Neuropilin-1 (Crassostrea gigas) antibody Fv: mutation notes

The landmark of this site is a tryptophan on a strand near the C-terminal end of the target, neuropilin-1 from the oyster Crassostrea gigas. The binder is an antibody Fv, with heavy chain HC and light chain LC. All structures and binding effects on this page are computed; plausible as they may look, none has been measured.

Target sequence (possibly one domain of the protein): MYMPESGIFLSRSYCLTFYYHMWGSNMGDLMIFTQNGTQSAVEKWSTSGDQGDVWIEVPGIDLKLDPQTKILITARKYNGDAGDIAVDLIELWPYPC
Starting design: VH: EVQLVESGGGLIQPGGSLRLSCAASGFTITYKWMSWVRQAPGKGLEWVSVINPKSKTYYADSVKGRFTISRDNSKNTLYLQMSSLRAEDTAVYYCARERRAAFDYWGQGTMVTVSS VL: DIQMTQSPFTLSASVGDRVTITCRASQSIYNYLNWYQQKPGKAPKLLIYAATKLQSGVPSRFSGSESGTDFTLTISSLQPEDFATYYCQQSLEIPPTFGQGTKVEIK

Backbone model:
Amino acid sequence: MYMPESGIFLSRSYCLTFYYHMWGSNMGDLMIFTQNGTQSAVEKWSTSGDQGDVWIEVPGIDLKLDPQTKILITARKYNGDAGDIAVDLIELWPYPC
Amino acid sequence: EVQLVESGGGLIQPGGSLRLSCAASGFTITYKWMSWVRQAPGKGLEWVSVINPKSKTYYADSVKGRFTISRDNSKNTLYLQMSSLRAEDTAVYYCARERRAAFDYWGQGTMVTVSS
Amino acid sequence: DIQMTQSPFTLSASVGDRVTITCRASQSIYNYLNWYQQKPGKAPKLLIYAATKLQSGVPSRFSGSESGTDFTLTISSLQPEDFATYYCQQSLEIPPTFGQGTKVEIK
């Protein structure tokens, strides 16, 4: 779960950016979900598989958030091993991309 | 090391046009929040324009319709095209990167003087 | 637009003094408030982001606080290199807006 600098999400559109590294023969998925309370999570962005030995910058993800919504960053592998997926420089602006 | 270097300032007559450049090094400007901020001599800071990660652009009311922000990702360079310049546009123009909703790096600025 | 009102506009102080500068927002901006230092002929430098968080490389004598729409920058023991102009800036909304600045001068 990712938290804003203010400690709460306002009811508005935010811009999420980050870098990811997904390299290796057994890569799976990297996904961004939002989840309101205990409801089912909604996928907002994903990427899959070997992306090369390089940090890749995400070109802004628009997220409609409110105080009951949380951001879930989820890594998944085919065999359930989550070893080789990394994210960095996660930033959130209180206005849309 | 992050650096921003502005250029293209100078003396121009009212109604003239000028293009400012900001060369970035130590990071890529692709998908970044990049702004121009200006400061008239002896005055405070005034935000001018921003280009966001999806290349949407926003402008201060005082420059809207006259100034255009853009970037060339292959040259890692931010631009401000200024037209219909007025005396009140006289200022040092800074480019700035936004991180964590703050301007964390600024160039040293380039002076634009609009005078007869 | 969100207006930022700084006080005082000018402040005279001696080395070693505790200096306090205030900034008021015209509406709630939560912690989307930044502080910058600017010396004559130089670009602004970020000191504080998110109202209270110290930017990397900034001395620990600088601190920020918030109470409602009032924000404070404090220099616990003023040093010779701290004579400069200080600006607050809100980053909740576009257009981002700055206070008019507080010039800290040697007494």

Numbering is sequential along each chain. The tryptophan is target Trp93, and in the starting model HC Trp33 and HC Glu98 both contact it. Around it lie the C-terminal loop (Pro94 to Cys97), acidic residues Glu57, Asp62 and Glu91, and a strand carrying Arg12 and Cys15. HC Lys32, Lys54 and Arg99 form salt bridges with the three acids in turn. The light chain covers the other side, around target Glu5, Ser6, Leu10 and Arg12. Each variant below is compared with the running best, which at first is the starting design.

1. Variant LC Y30L changes a CDR-L1 residue at the light-chain edge of the site. The mutation is expected to make little difference, and the running best stays as it is. Tyr30 packs against target Leu10; Leu30 keeps that contact and adds Ser6 and Ile8. Both side chains can bury nonpolar surface against Leu10, which may be why they come out level.

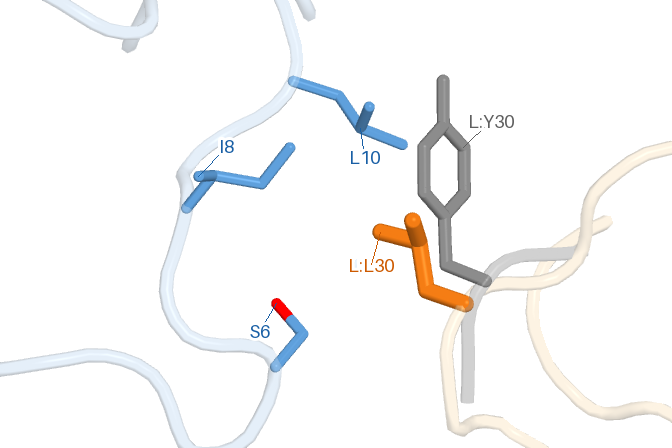
Close-up of LC Y30L, with the old side chain in gray, the new one in orange, and target Ser6, Ile8 and Leu10 in blue. Throughout, dashed lines are the polar contacts of just the one model drawn; a bond that most other predictions lack is treated as absent in the text.

2. Variant LC Y32S alters another CDR-L1 position, two residues along. It is expected to hurt badly and is not kept. Tyr32 packs against target Ser6 and Pro94, whereas the model cannot place Ser32 reliably against the target. Serine is small and polar, so the probable cause is the loss of the ring's contact surface.

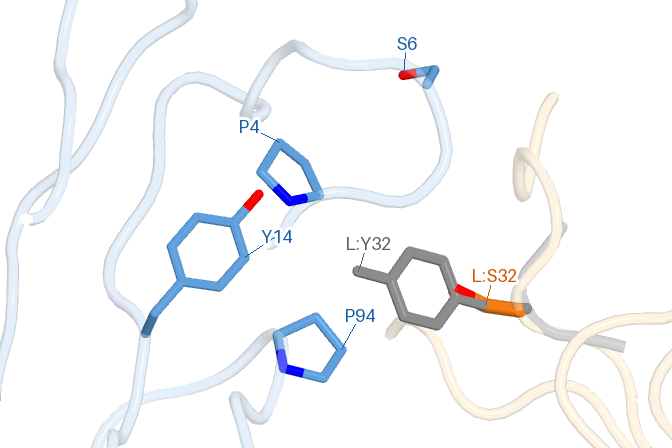
Close-up of LC Y32S near target Pro4, Ser6, Tyr14 and Pro94.

3. Variant HC E98L swaps an acid for a nonpolar side chain in CDR-H3. The mutation is expected to help, and it becomes part of the running best. Glu98 hydrogen-bonds to target Trp93 and Tyr95. Leu98 gives up both bonds and packs on Trp93 instead, while the backbone of LC Ser91 gains a hydrogen bond to Tyr95. A nonpolar side chain probably suits the broad aromatic face of Trp93 better than a charged one.

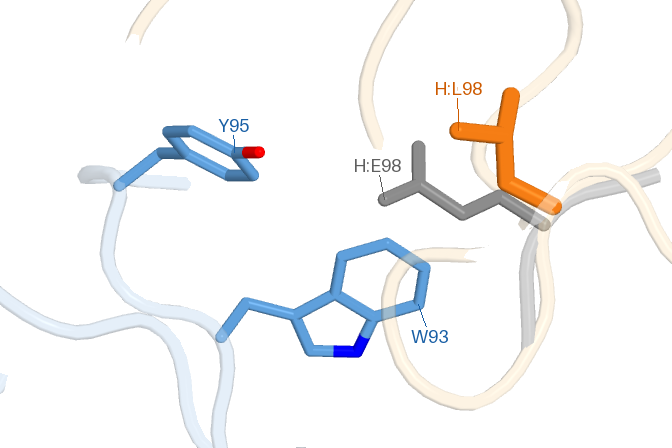
Close-up of HC E98L beside target Trp93 and Tyr95.

4. Variant HC W33V, in CDR-H1, trades a large aromatic for a small branched side chain. It is expected to hurt, so HC Trp33 stays. Trp33 packs on target Cys15, Trp93 and Tyr95; Val33 reaches only Trp93. Nearby, HC Pro53 picks up Cys15 and HC Lys54 gains contacts with Gly60, but these do not appear to make up for it. Valine is probably too small to cover this patch.

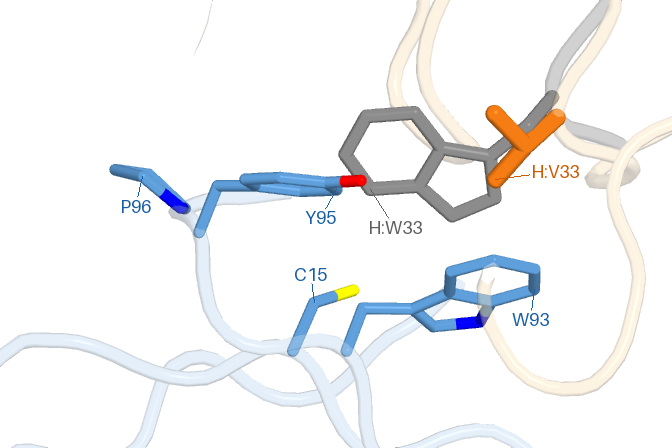
Close-up of HC W33V with target Cys15, Trp93, Tyr95 and Pro96.

5. Variant LC I94L replaces one nonpolar CDR-L3 side chain with another of the same size. No real change is expected, and the running best is unchanged. Ile94 packs on target Tyr95, and so does Leu94. The contact seems to need a nonpolar side chain of about this bulk, with little preference for where it branches.

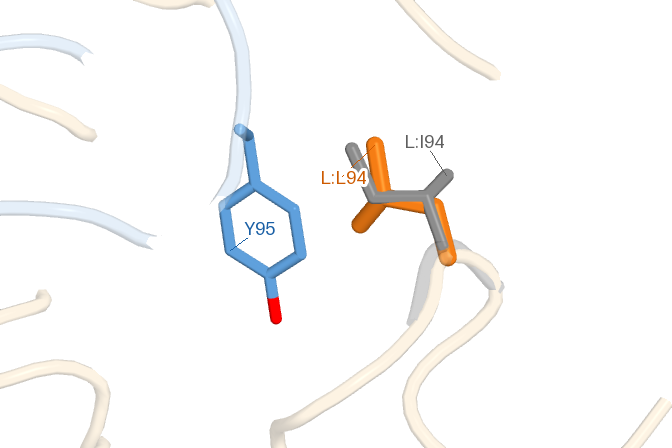
Close-up of LC I94L against target Tyr95.

6. Variant HC Y31T shortens a CDR-H1 side chain and removes its ring. The mutation is expected to hurt and is dropped. Tyr31 packs on target Glu57 and Pro59. Thr31 still touches both and even adds a hydrogen bond to Glu57, so a simple tally of contacts does not explain the result. The smaller surface offered to Pro59 is a likely reason.

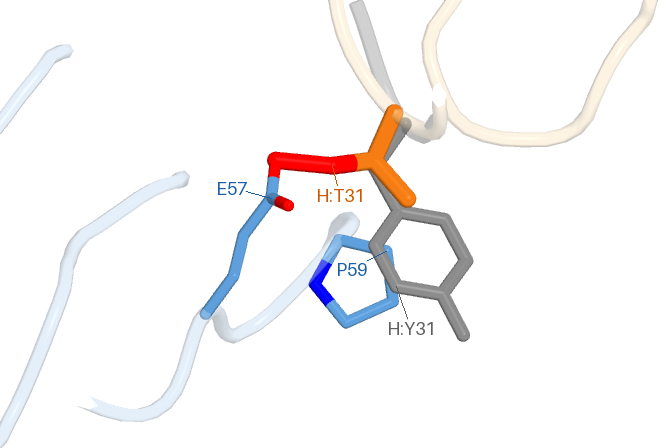
Close-up of HC Y31T near target Glu57 and Pro59.

7. Variant HC W33F returns to the CDR-H1 position of variant 4, this time keeping an aromatic ring. It is expected to help, and the running best now carries HC W33F/E98L. Phe33 packs on the same three target residues as Trp33: Cys15, Trp93 and Tyr95. Around it, HC Pro53 gains Cys97, and HC Lys54 gains hydrogen bonds to the backbone of Gly60 and Cys97, while HC Ala101 loses its contact with Trp93. Phenylalanine is smaller than tryptophan but still aromatic, which may let the neighbors settle closer without giving up the central contact.

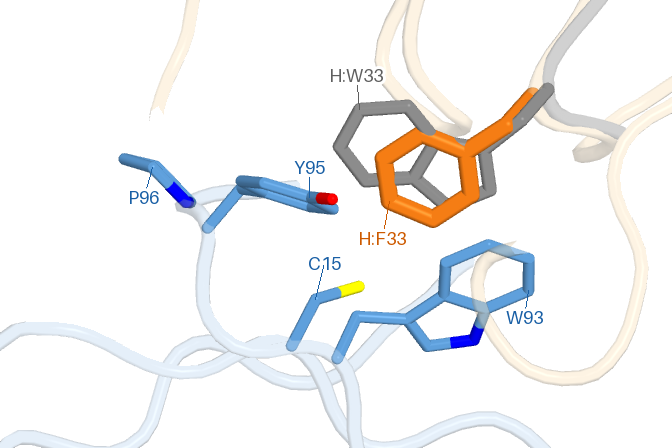
Close-up of HC W33F with target Cys15, Trp93, Tyr95 and Pro96.

8. Variant HC Y31N puts a small polar amide at the CDR-H1 position seen in variant 6. This one, too, is expected to hurt, and Tyr31 remains. Asn31 keeps target Pro59 but loses Glu57, and HC Lys54 loses its hydrogen bond to the backbone of Gly60. A new salt bridge between LC Lys53 and target Glu5 does not seem to compensate. As with threonine, the missing aromatic surface is the likeliest explanation.

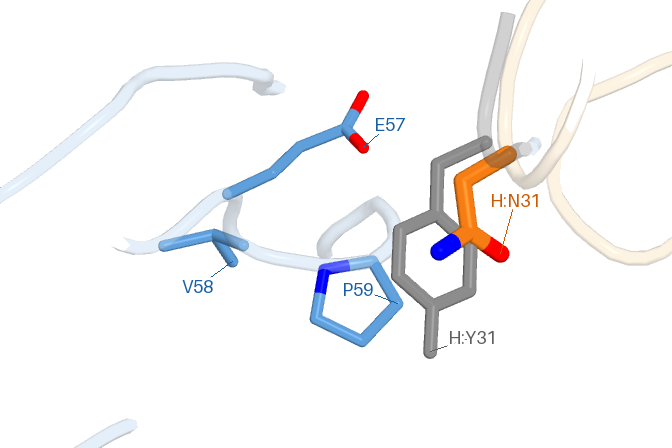
Close-up of HC Y31N near target Glu57, Val58 and Pro59.

9. Variant LC Y30I tries a branched nonpolar side chain at the CDR-L1 position of variant 1. The expected effect is again close to nil, and Tyr30 is retained. Ile30 holds on to target Leu10 and adds Ser6, and LC Leu92 gains a contact with Pro94. The extra contacts bring no visible benefit, perhaps because this edge of the site contributes little.

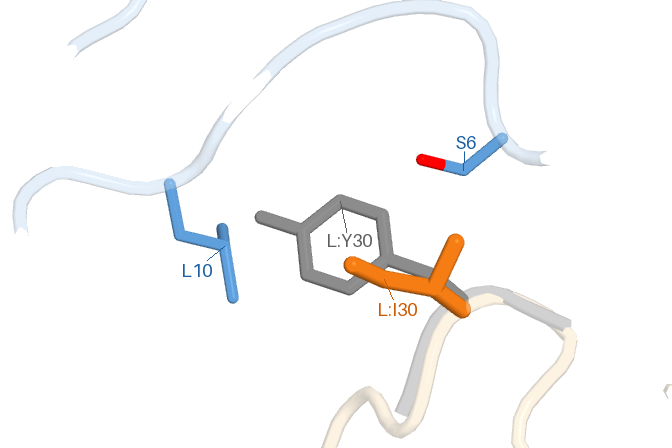
Close-up of LC Y30I beside target Ser6 and Leu10.

10. Variant HC L98T revisits the CDR-H3 position changed in variant 3. It is expected to hurt, and the running best keeps Leu98. Both side chains pack on target Trp93, so the list of contacts looks the same. Threonine is smaller and carries a hydroxyl, so it probably buries less nonpolar surface against the tryptophan.

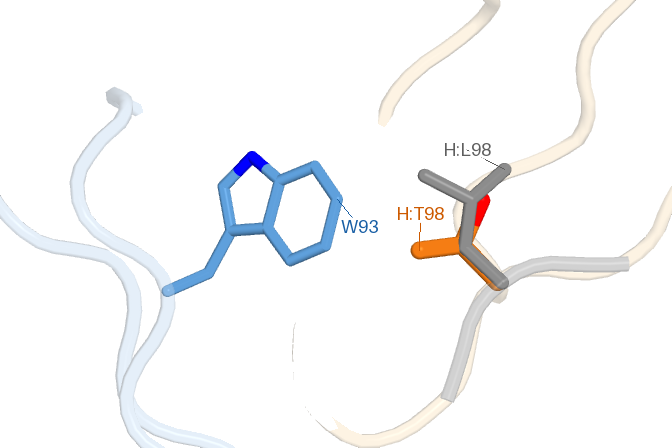
Close-up of HC L98T against target Trp93.

11. Variant HC Y58I acts on a CDR-H2 residue at the rim of the interface. The mutation is expected to hurt and is not adopted. Tyr58 makes only slight contact with target Pro96, and Ile58 makes no steady contact at all. The larger change is next door, where HC Lys54 loses its hydrogen bonds to the backbone of Gly60 and Cys97. Tyr58 may therefore matter mostly by supporting its own loop.

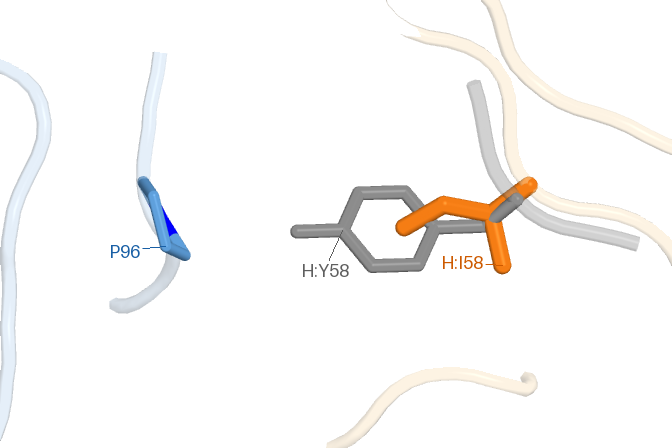
Close-up of HC Y58I near target Pro96.

12. Variant HC P53R places a long, charged side chain in CDR-H2. It is expected to hurt severely, and Pro53 stays. Pro53 packs on target Cys15 and Cys97. Arg53 gains a good deal on paper: a salt bridge with Glu57, hydrogen bonds to the backbone of Val58 and Pro59, and packing on Thr17. But HC Phe33 loses Cys15 and Tyr95, and HC Arg99 no longer packs on Glu91. The bulk of arginine probably disturbs the neighboring contacts.

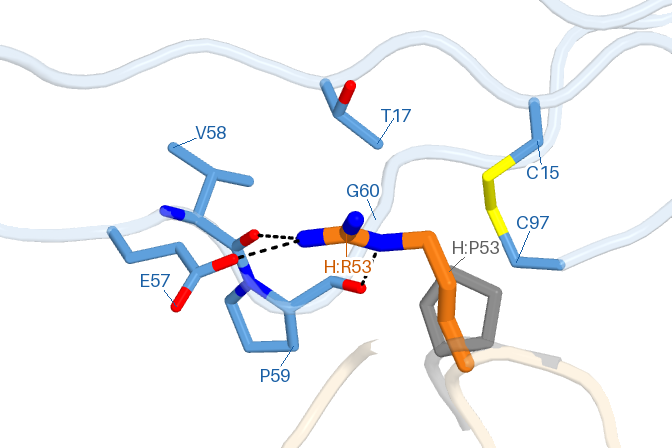
Close-up of HC P53R with target Cys15, Thr17, Glu57, Val58, Pro59, Gly60 and Cys97.

13. Variant LC L92F enlarges a CDR-L3 side chain. It is expected to hurt, and Leu92 is kept. Leu92 packs on target Leu10, and its backbone hydrogen-bonds to Arg12. Phe92 preserves both and also packs on Arg12, yet the salt bridge between LC Glu93 and Arg12 disappears. Losing that charge pairing is a plausible reason.

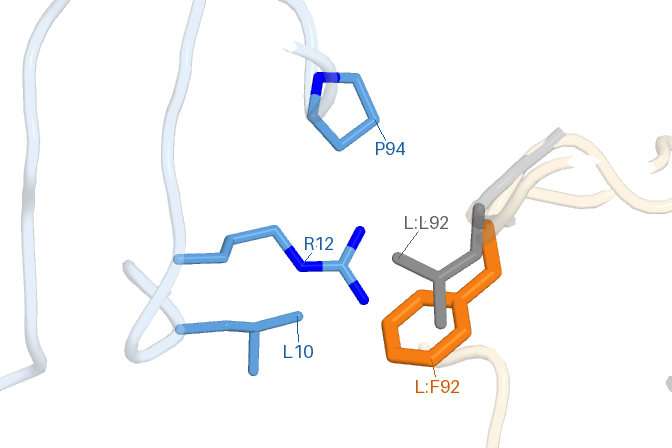
Close-up of LC L92F near target Leu10, Arg12 and Pro94.

14. Variant HC P53V tests a compact nonpolar side chain at the CDR-H2 position of variant 12. The mutation is expected to hurt, though less drastically than arginine. Val53 keeps target Cys15 and Cys97 and adds Thr17 and Trp93, while HC Lys54 loses its hydrogen bond to the backbone of Gly60. The contacts, mostly gains, do not account for the outcome; proline's rigidity may help hold the loop in shape.

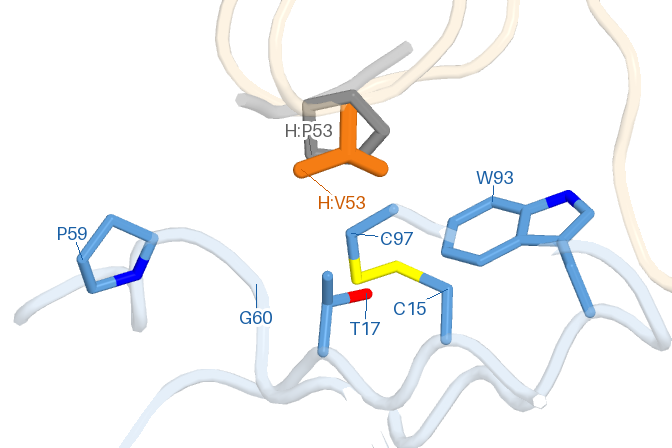
Close-up of HC P53V with target Cys15, Thr17, Pro59, Gly60, Trp93 and Cys97.

15. Variant LC Y30W puts the largest aromatic at the CDR-L1 position of variants 1 and 9. It is expected to be neutral, and the running best does not change. Trp30 packs on target Ser6, Ile8 and Leu10, and LC Lys53 gains a salt bridge with Glu5. Greater size brings no clear gain here, in keeping with a tolerant position.

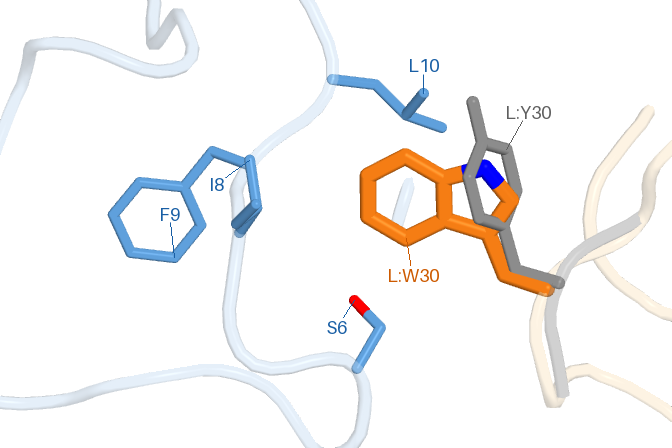
Close-up of LC Y30W near target Ser6, Ile8, Phe9 and Leu10.

16. Variant HC T30K adds a positive charge in CDR-H1, beside Tyr31. Hardly any effect is expected, and Thr30 stays. Both Thr30 and Lys30 only graze target Glu57, so the new charge finds no firm partner. LC Asn31 loses its contacts with Glu5 and Ser6 in this model, without a clear predicted penalty.

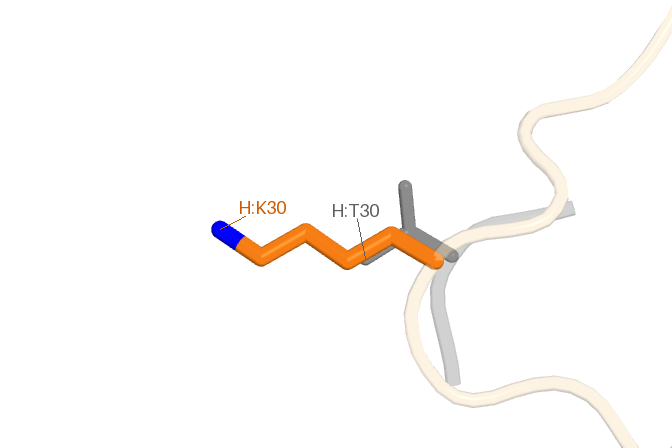
Close-up of HC T30K, with no target residue near enough to be drawn.

The overall best is HC W33F/E98L, which is expected to bind far better than the starting design.

Final design: VH: EVQLVESGGGLIQPGGSLRLSCAASGFTITYKFMSWVRQAPGKGLEWVSVINPKSKTYYADSVKGRFTISRDNSKNTLYLQMSSLRAEDTAVYYCARLRRAAFDYWGQGTMVTVSS VL: DIQMTQSPFTLSASVGDRVTITCRASQSIYNYLNWYQQKPGKAPKLLIYAATKLQSGVPSRFSGSESGTDFTLTISSLQPEDFATYYCQQSLEIPPTFGQGTKVEIK

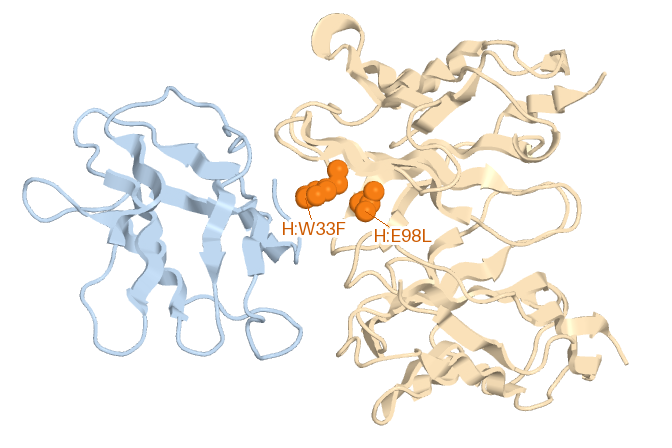
The whole final complex, with the target in pale blue, the binder in pale orange, and the side chains that differ from the start as orange spheres.

What this target wants from a binder, as far as the predictions go, is nonpolar and aromatic cover over Trp93 and its surroundings. HC position 33 favors an aromatic ring, with phenylalanine ahead of tryptophan and valine too small. HC position 98 favors leucine over both glutamate and threonine. HC position 31 favors tyrosine against Glu57 and Pro59, and LC position 32 depends strongly on its tyrosine, at least when the alternative is serine.

The CDR-H2 loop is best left alone: Pro53 and Tyr58 outdo every replacement tried, even those that add contacts. LC Leu92 is preferred to phenylalanine. LC position 94 accepts isoleucine or leucine, and LC position 30 takes tyrosine, leucine, isoleucine or tryptophan about equally, so neither looks like a promising place for gains.

The positive charges of HC Lys32, Lys54 and Arg99 pair with target Glu57, Asp62 and Glu91, and LC Glu93 pairs with Arg12. None of these was varied, so keeping them is a sensible default rather than a tested rule. The predictions advise against small polar side chains where a tyrosine packs, a charged side chain facing Trp93, and bulk or charge at HC position 53.